# Substitutions in a minibinder against a defensin

The target is a eukaryotic defensin: MQYSIVSRNLIFIIFTFFVSVHMTQAAYNVSFLIGECYGNFHSYVTDCNGSVLFDEGFRDCSRGNYLFQWYDAPSLYCVHAYPQIEPKTNRYIQYTNVNACLEIEGSELSYTITDLPDQIGHCWEP

The starting binder: NLKEEIKELKKEIRKALRRLKRVKRRNRRQQGNGGNAEQQRQQEQQMRQQLRQMFQQLRQLVAQQ

Predicted complex (target, then binder):
Amino acid sequence: MQYSIVSRNLIFIIFTFFVSVHMTQAAYNVSFLIGECYGNFHSYVTDCNGSVLFDEGFRDCSRGNYLFQWYDAPSLYCVHAYPQIEPKTNRYIQYTNVNACLEIEGSELSYTITDLPDQIGHCWEP
Amino acid sequence: NLKEEIKELKKEIRKALRRLKRVKRRNRRQQGNGGNAEQQRQQEQQMRQQLRQMFQQLRQLVAQQ
């Protein structure tokens, strides 16, 4: 019997390595903070090409600390928000190979979203 | 008419937002210097509740267009 233990071990090692490499694919974290904000906003994440990857729906930005937090973002993604009364004022920020820390401020009448790359600790423990 | 009601309500909301900003700034200055933190918290909460009601009214008017 010459199916060697070596052949089985090599196949097993290759399989284990292959699984390990796939399991190290990056998944990025998104934290969308609420600053001083009033009104209902729809916030969501796309692949920057129109496909929705994550959708938290509408939230009252005068309550709580986040519009959302999400932990499964790909290497390229866009974080969007728009107010309920005027969806045309949709805004977004594109991210590539990074975790996102961003903040919404203002109201449904006039708002901004701002990238906060230097405040990662704040974004996860506001 | 409906358009004028929406315009006037937006104007009132902007005034309420400015008022709340001024109140929050004043309350921060008084923090730890004899300010009544419970009264300040209640005032800000009441103003936020008023703003939520005003935005709800605005959404209802906009939905009628």

All structures and outcomes here come from computer prediction, and none is measured in an experiment.

1. What happens when the binder's second helix takes the substitution arginine 52 to tyrosine? It is predicted to be tolerated. Arginine hydrogen-bonds to the target's Ser62 and lies against its Arg63, a like charge, whereas tyrosine rests on its Asp60. Removing the repulsion may offset losing the bond. The starting design remains the reference, the best design so far.

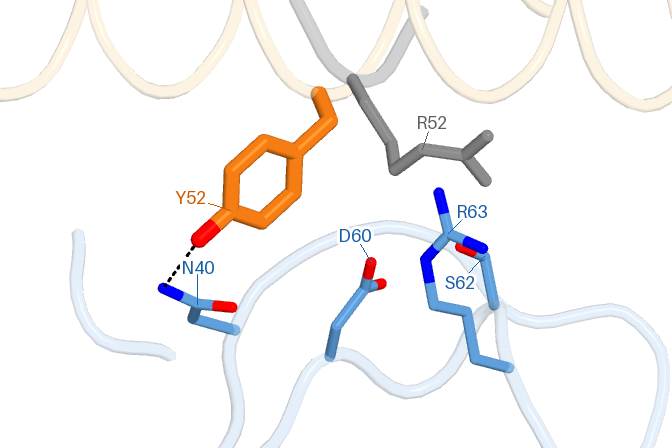
Arginine 52 to tyrosine near Asp60, Ser62 and Arg63, with the old side chain gray, the new one orange and target residues blue. In every panel, a dashed line is a polar contact in that particular model; the text counts only contacts that most of the models share.

2. How does arginine 52 to glutamine compare? Predicted binding is about the same as the reference. The neutral amide gives up the target's Ser62 and Arg63 and hydrogen-bonds to its Asp60, apparently an even trade. Arg52 stays.

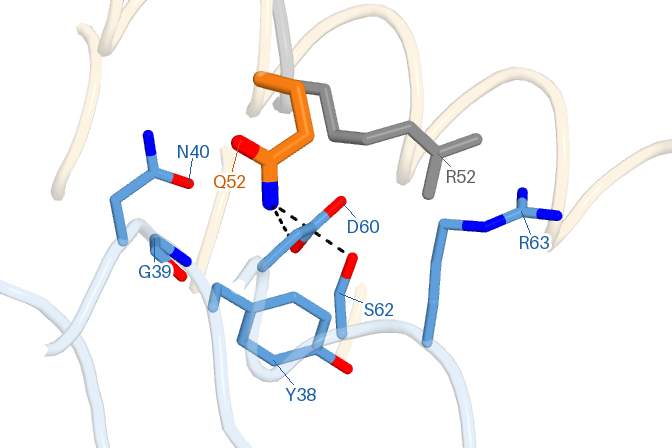
Arginine 52 to glutamine, with the target's Asp60, Ser62 and Arg63.

3. What does leucine 20 to isoleucine do in the first helix? It is predicted to strengthen binding. Both side chains pack against the target's Tyr38, but the binder's Leu17 now also reaches the target's Ser107, and its Phe55 reaches the target's Leu109. Branching closer to the backbone may seat these hydrophobic residues more snugly. The Ile20 design becomes the reference.

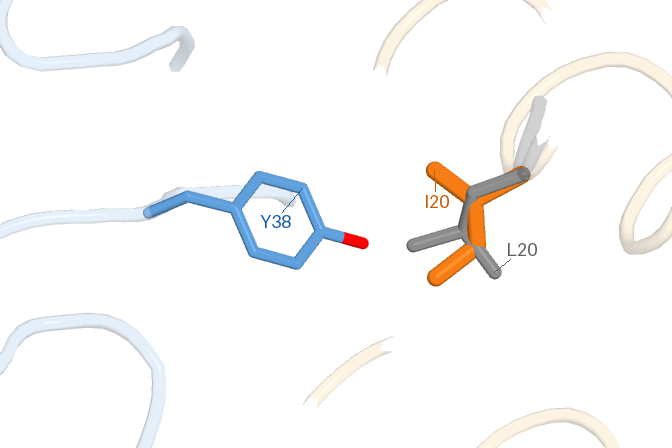
Leucine 20 to isoleucine, with the target's Tyr38.

4. With Ile20 in place, what comes of arginine 52 to lysine? The substitution is predicted to be neutral. Arginine here touches the target's Asp60 and Arg63 and bonds to its Ser62, while lysine keeps the charge but only grazes Asp60. Those contacts seem dispensable, and the reference is unchanged.

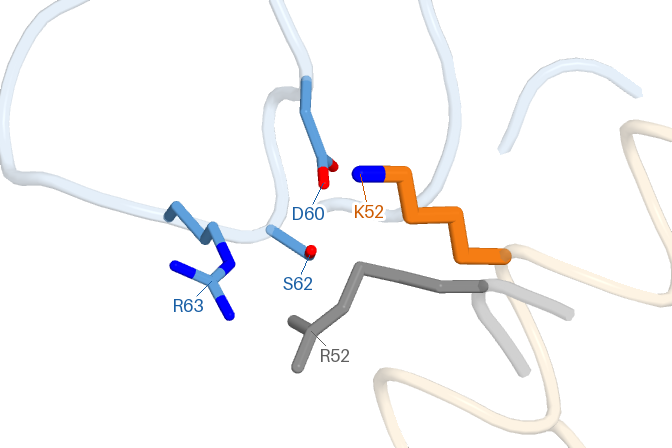
Arginine 52 to lysine, with the target's Asp60, Ser62 and Arg63.

5. What is the effect of leucine 51 to tyrosine, in the second helix? It is predicted to weaken binding severely. Leucine packs against the target's Tyr38, and with tyrosine the complex cannot be modelled reliably. There are no new contacts to interpret, but a rigid, hydroxyl-bearing ring may be too large for this space. Leu51 stays.

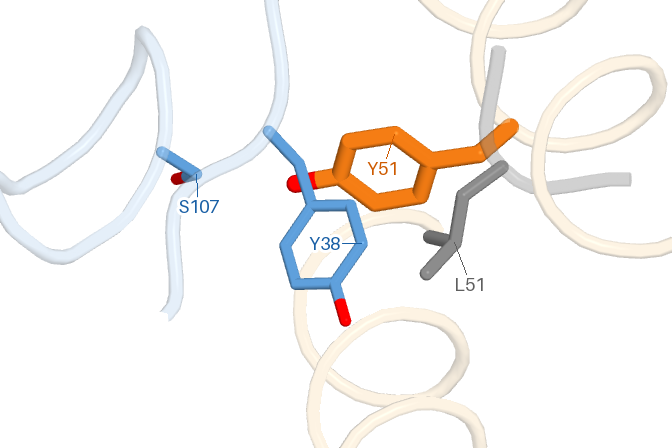
Leucine 51 to tyrosine, with the target's Tyr38 and Ser107.

6. How does the design respond to arginine 48 to tryptophan, a turn earlier in that helix? This is predicted to be highly damaging. Tryptophan keeps arginine's contact with the target's Tyr38 and adds its Ser62. However, the binder's Arg52 loses the target's Ser62 and Arg63, and the binder's Lys24 leaves the target's Glu36. Similar losses are tolerated in earlier rounds, so the ring's bulk or the missing charge may matter more. Arg48 is retained.

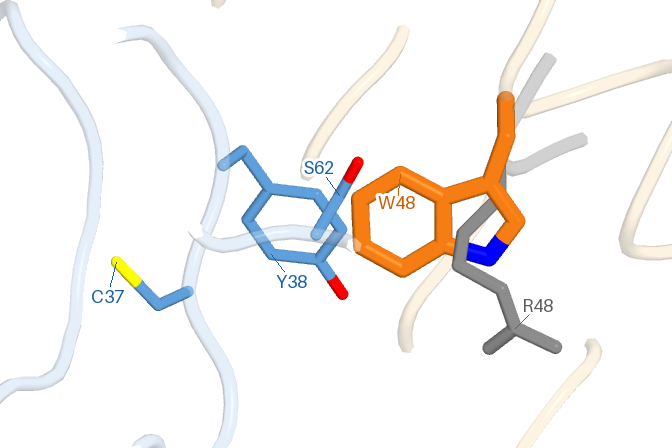
Arginine 48 to tryptophan, with the target's Cys37, Tyr38 and Ser62.

7. What follows from phenylalanine 55 to glutamate, also in the second helix? Binding is predicted to weaken sharply. The ring lies against the target's Tyr38, Ser107, Glu108 and Leu109, while the glutamate variant yields no dependable binding arrangement. A likely reason is that it removes a broad nonpolar surface and puts a negative charge beside Glu108. Phe55 stays.

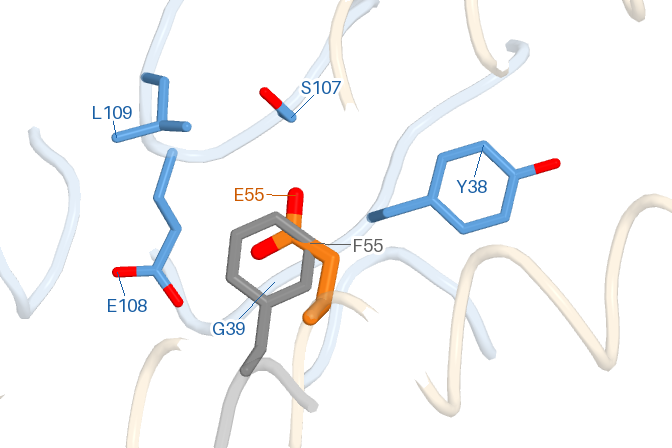
Phenylalanine 55 to glutamate, with the target's Tyr38, Ser107, Glu108 and Leu109.

8. Further along that helix, how does arginine 59 to asparagine fare? It is predicted to be advantageous. Arginine touches the target's Asn40, Gln84 and Ile85 and forms a salt bridge with its Glu108. Asparagine keeps Gln84 and hydrogen-bonds to Glu108. The binder's Val62 now meets the target's Ile85, although its Arg52 loses the bond to the target's Ser62. A compact amide may fit better and cost less to hold still than a long arginine. Asn59 joins Ile20 in the reference.

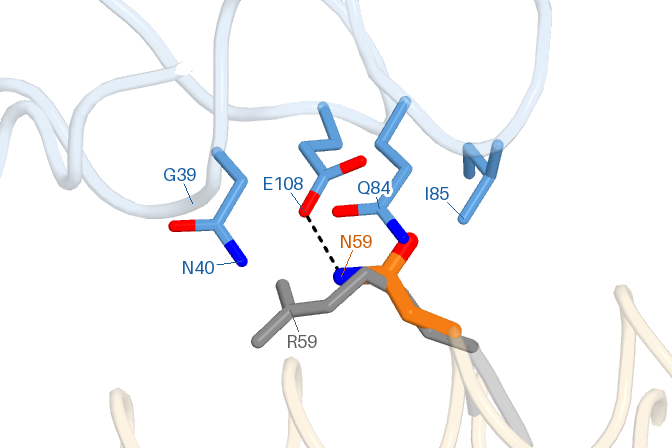
Arginine 59 to asparagine, with the target's Asn40, Gln84, Ile85 and Glu108.

9. What does arginine 25 to alanine change in the first helix? Predicted binding hardly moves. Neither side chain makes lasting contact with the target, which probably explains why the charge can go. The reference keeps Arg25.

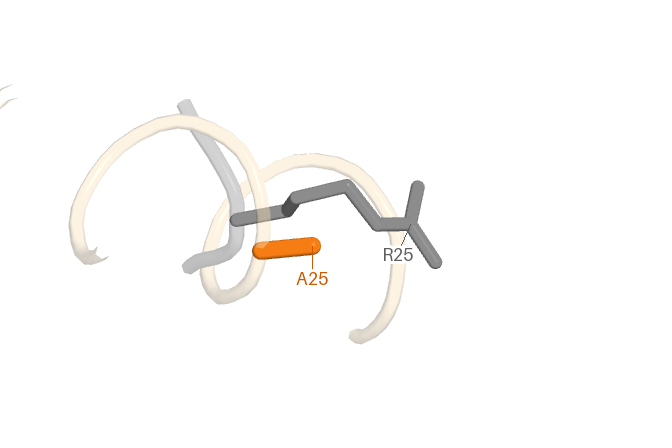
Arginine 25 to alanine, with no target residue close enough to draw.

10. What about leucine 17 to valine in the same helix? It is predicted to weaken binding greatly. Leucine packs against the target's Tyr38 and Ser107, which the shorter valine only brushes. The binder's Phe55 also loses the target's Leu109, and its Asn59 loses the bond to the target's Glu108. Leucine's reach therefore seems to support the surrounding interface, and it stays.

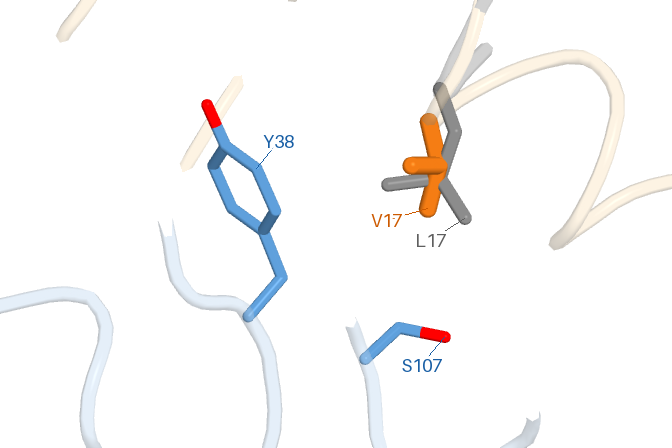
Leucine 17 to valine, with the target's Tyr38 and Ser107.

11. How does asparagine 36 to aspartate, in the binder's loop, affect the design? It is predicted to be tolerated. Neither residue engages the target steadily, so the new negative charge presumably has little to act on. The substitution is not carried forward.

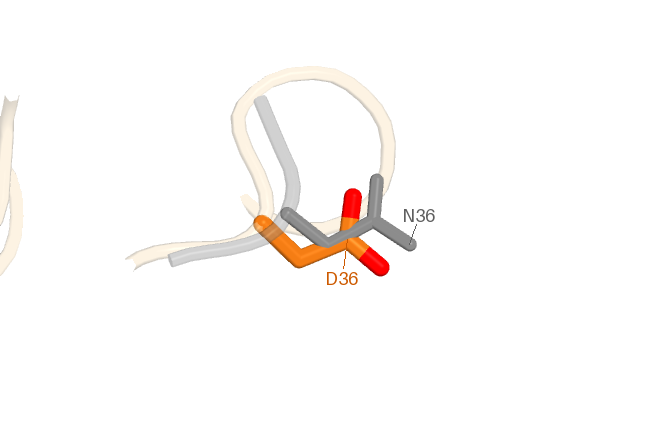
Asparagine 36 to aspartate, with no target residue within drawing range.

12. What results from leucine 51 to isoleucine? Binding is predicted to stay much the same. Isoleucine takes over leucine's packing on the target's Tyr38. The binder's Ile20 loses that ring, while its Arg52 regains the bond to the target's Ser62. An aliphatic side chain of equal size appears to suffice, and the reference stands.

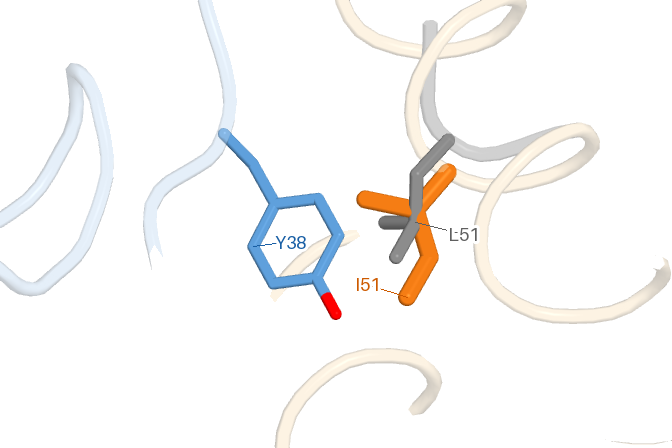
Leucine 51 to isoleucine, with the target's Tyr38.

13. Where does leucine 17 to alanine leave the design? It is predicted to be damaging. Alanine reaches neither Tyr38 nor Ser107 of the target, and the binder's Ile20 and Lys24 lose the target's Tyr38 and Glu36, respectively. New bonds from the binder's Arg52 to the target's Ser62 do not compensate. Lost reach again seems responsible, though the contacts do not explain why valine fares worse; alanine's greater preference for helices may contribute. Leu17 stays.

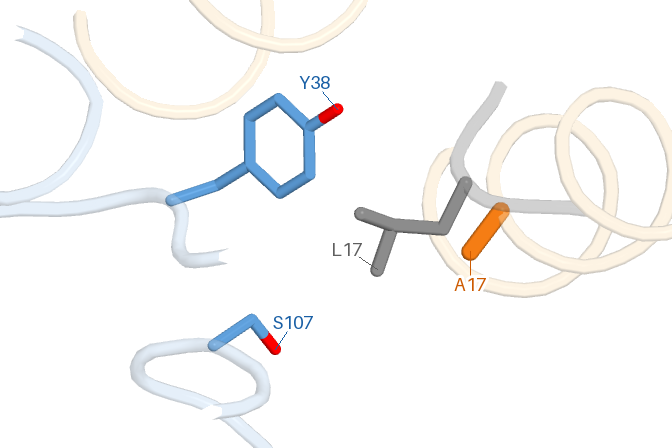
Leucine 17 to alanine, with the target's Tyr38 and Ser107.

14. What is the consequence of glutamine 40 to alanine, early in the second helix? No appreciable change in binding is predicted. The position has no stable target contact before or after, and both residues suit a helix. The reference keeps Gln40.

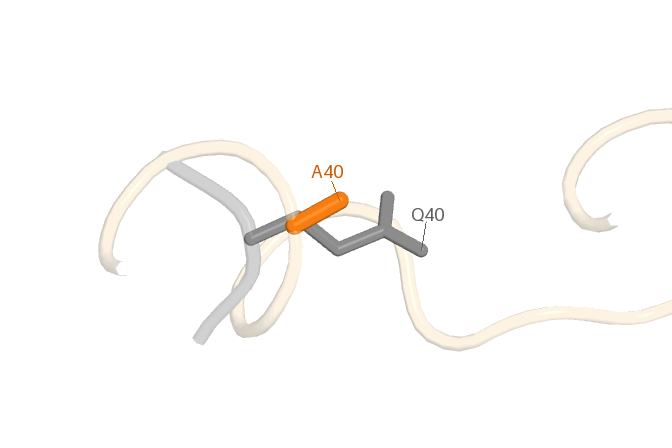
Glutamine 40 to alanine, with no target residue near enough to show.

15. And glutamine 57 to histidine, later in that helix? This substitution is predicted to be neutral. Although it sits near binder residues that touch the target, neither the amide nor the ring makes a steady contact itself. Gln57 is retained.

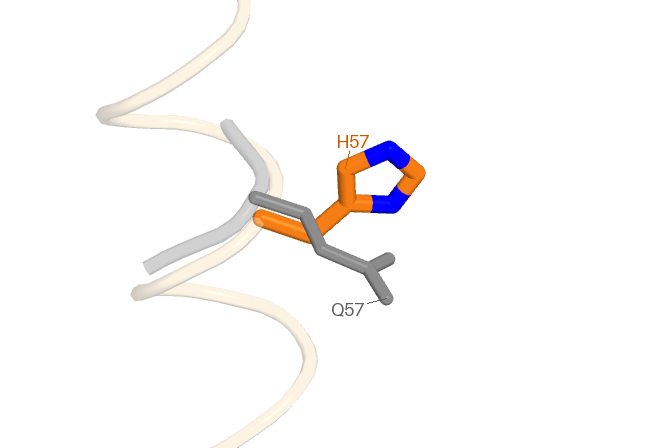
Glutamine 57 to histidine, with no target residue close enough to appear.

16. What happens with lysine 24 to isoleucine, in the first helix? It is predicted to be tolerated. Lysine forms a salt bridge with the target's Glu36, whereas isoleucine only skims Glu36 and Tyr38, and the binder's Arg52 regains its bond to the target's Ser62. The salt bridge may be worth little because water competes for both charges. Lys24 stays.

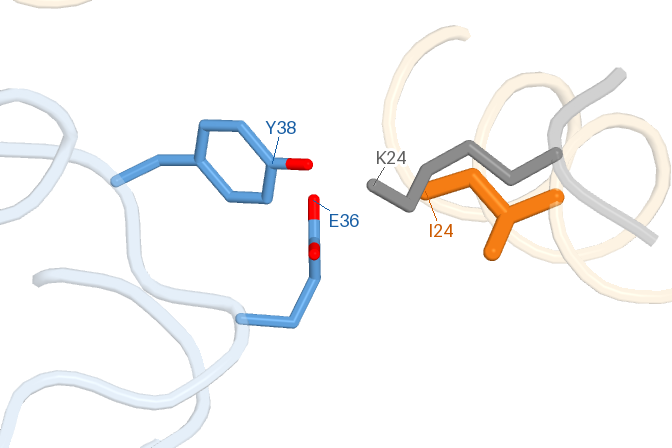
Lysine 24 to isoleucine, with the target's Glu36 and Tyr38.

17. How does phenylalanine 55 to leucine turn out? A large loss of binding strength is predicted. In the current reference the ring spans the target's Tyr38, Gly39, Ser107, Glu108 and Leu109. Leucine holds only Tyr38, and a new contact between the binder's Asn59 and the target's Ile85 does not make up for it. Together with the glutamate result, this suggests that the site needs the ring's breadth as well as its hydrophobicity. Phe55 remains.

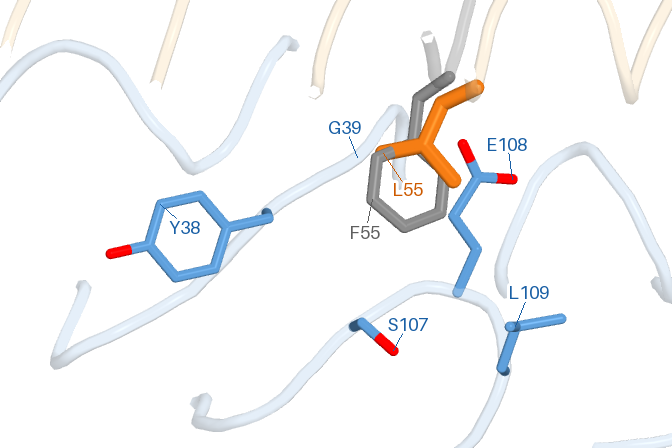
Phenylalanine 55 to leucine, with the target's Tyr38, Gly39, Ser107, Glu108 and Leu109.

18. What does leucine 51 to methionine do? Predicted binding is essentially unchanged. Methionine packs on the target's Tyr38 as leucine does, while the binder's Arg52 trades a salt bridge with the target's Asp60 for a bond to its Ser62. The position seems to accept medium-sized nonpolar side chains of varied shape. The reference is kept.

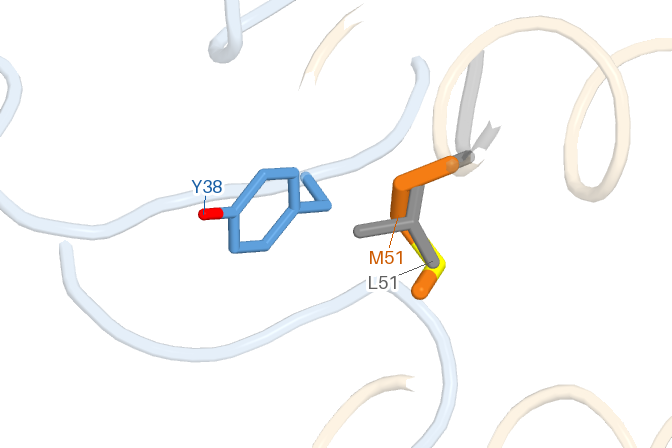
Leucine 51 to methionine, with the target's Tyr38.

The best design overall carries leucine 20 to isoleucine and arginine 59 to asparagine. Its interface is modelled with confidence, and it is predicted to bind more strongly than the start.

Its sequence is: NLKEEIKELKKEIRKALRRIKRVKRRNRRQQGNGGNAEQQRQQEQQMRQQLRQMFQQLNQLVAQQ

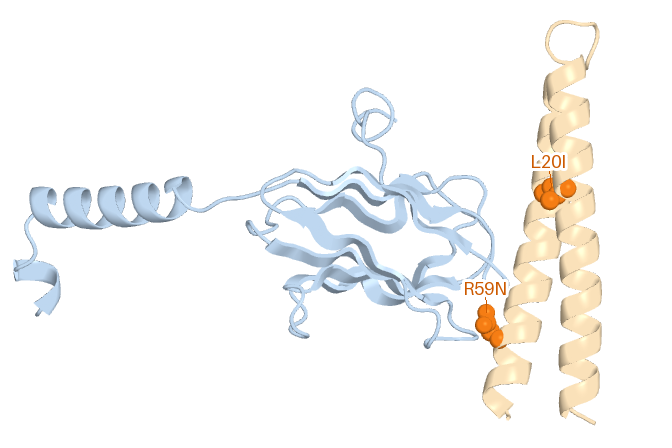
The whole final complex, with the target pale blue, the binder pale orange and the side chains that differ from the start as orange spheres.

For this target, the predictions favor nonpolar packing around its Tyr38 and its loop from Ser107 to Leu109. On the binder, that means a broad phenylalanine ring at 55, a full-length leucine at 17, isoleucine over leucine at 20, and leucine, isoleucine or methionine at 51. At 59 they prefer a short asparagine that hydrogen-bonds to the target's Glu108. Arginine is worth keeping at 48, where in the final model it lies against the target's Tyr38 and pairs with its Glu36.

The binder's Lys10, Ile13 and Arg14 cover the target's Leu109, and its Leu58 and Val62 cover the target's Ile85, but these positions are untested. Binder positions 24 and 52 accept the replacements tried despite their polar contacts, as do 25, 36, 40 and 57, which have no steady contact with the target. The predictions argue against shortening Leu17, replacing the ring at 55 with a smaller or acidic side chain, and putting a bulky aromatic at 48 or 51.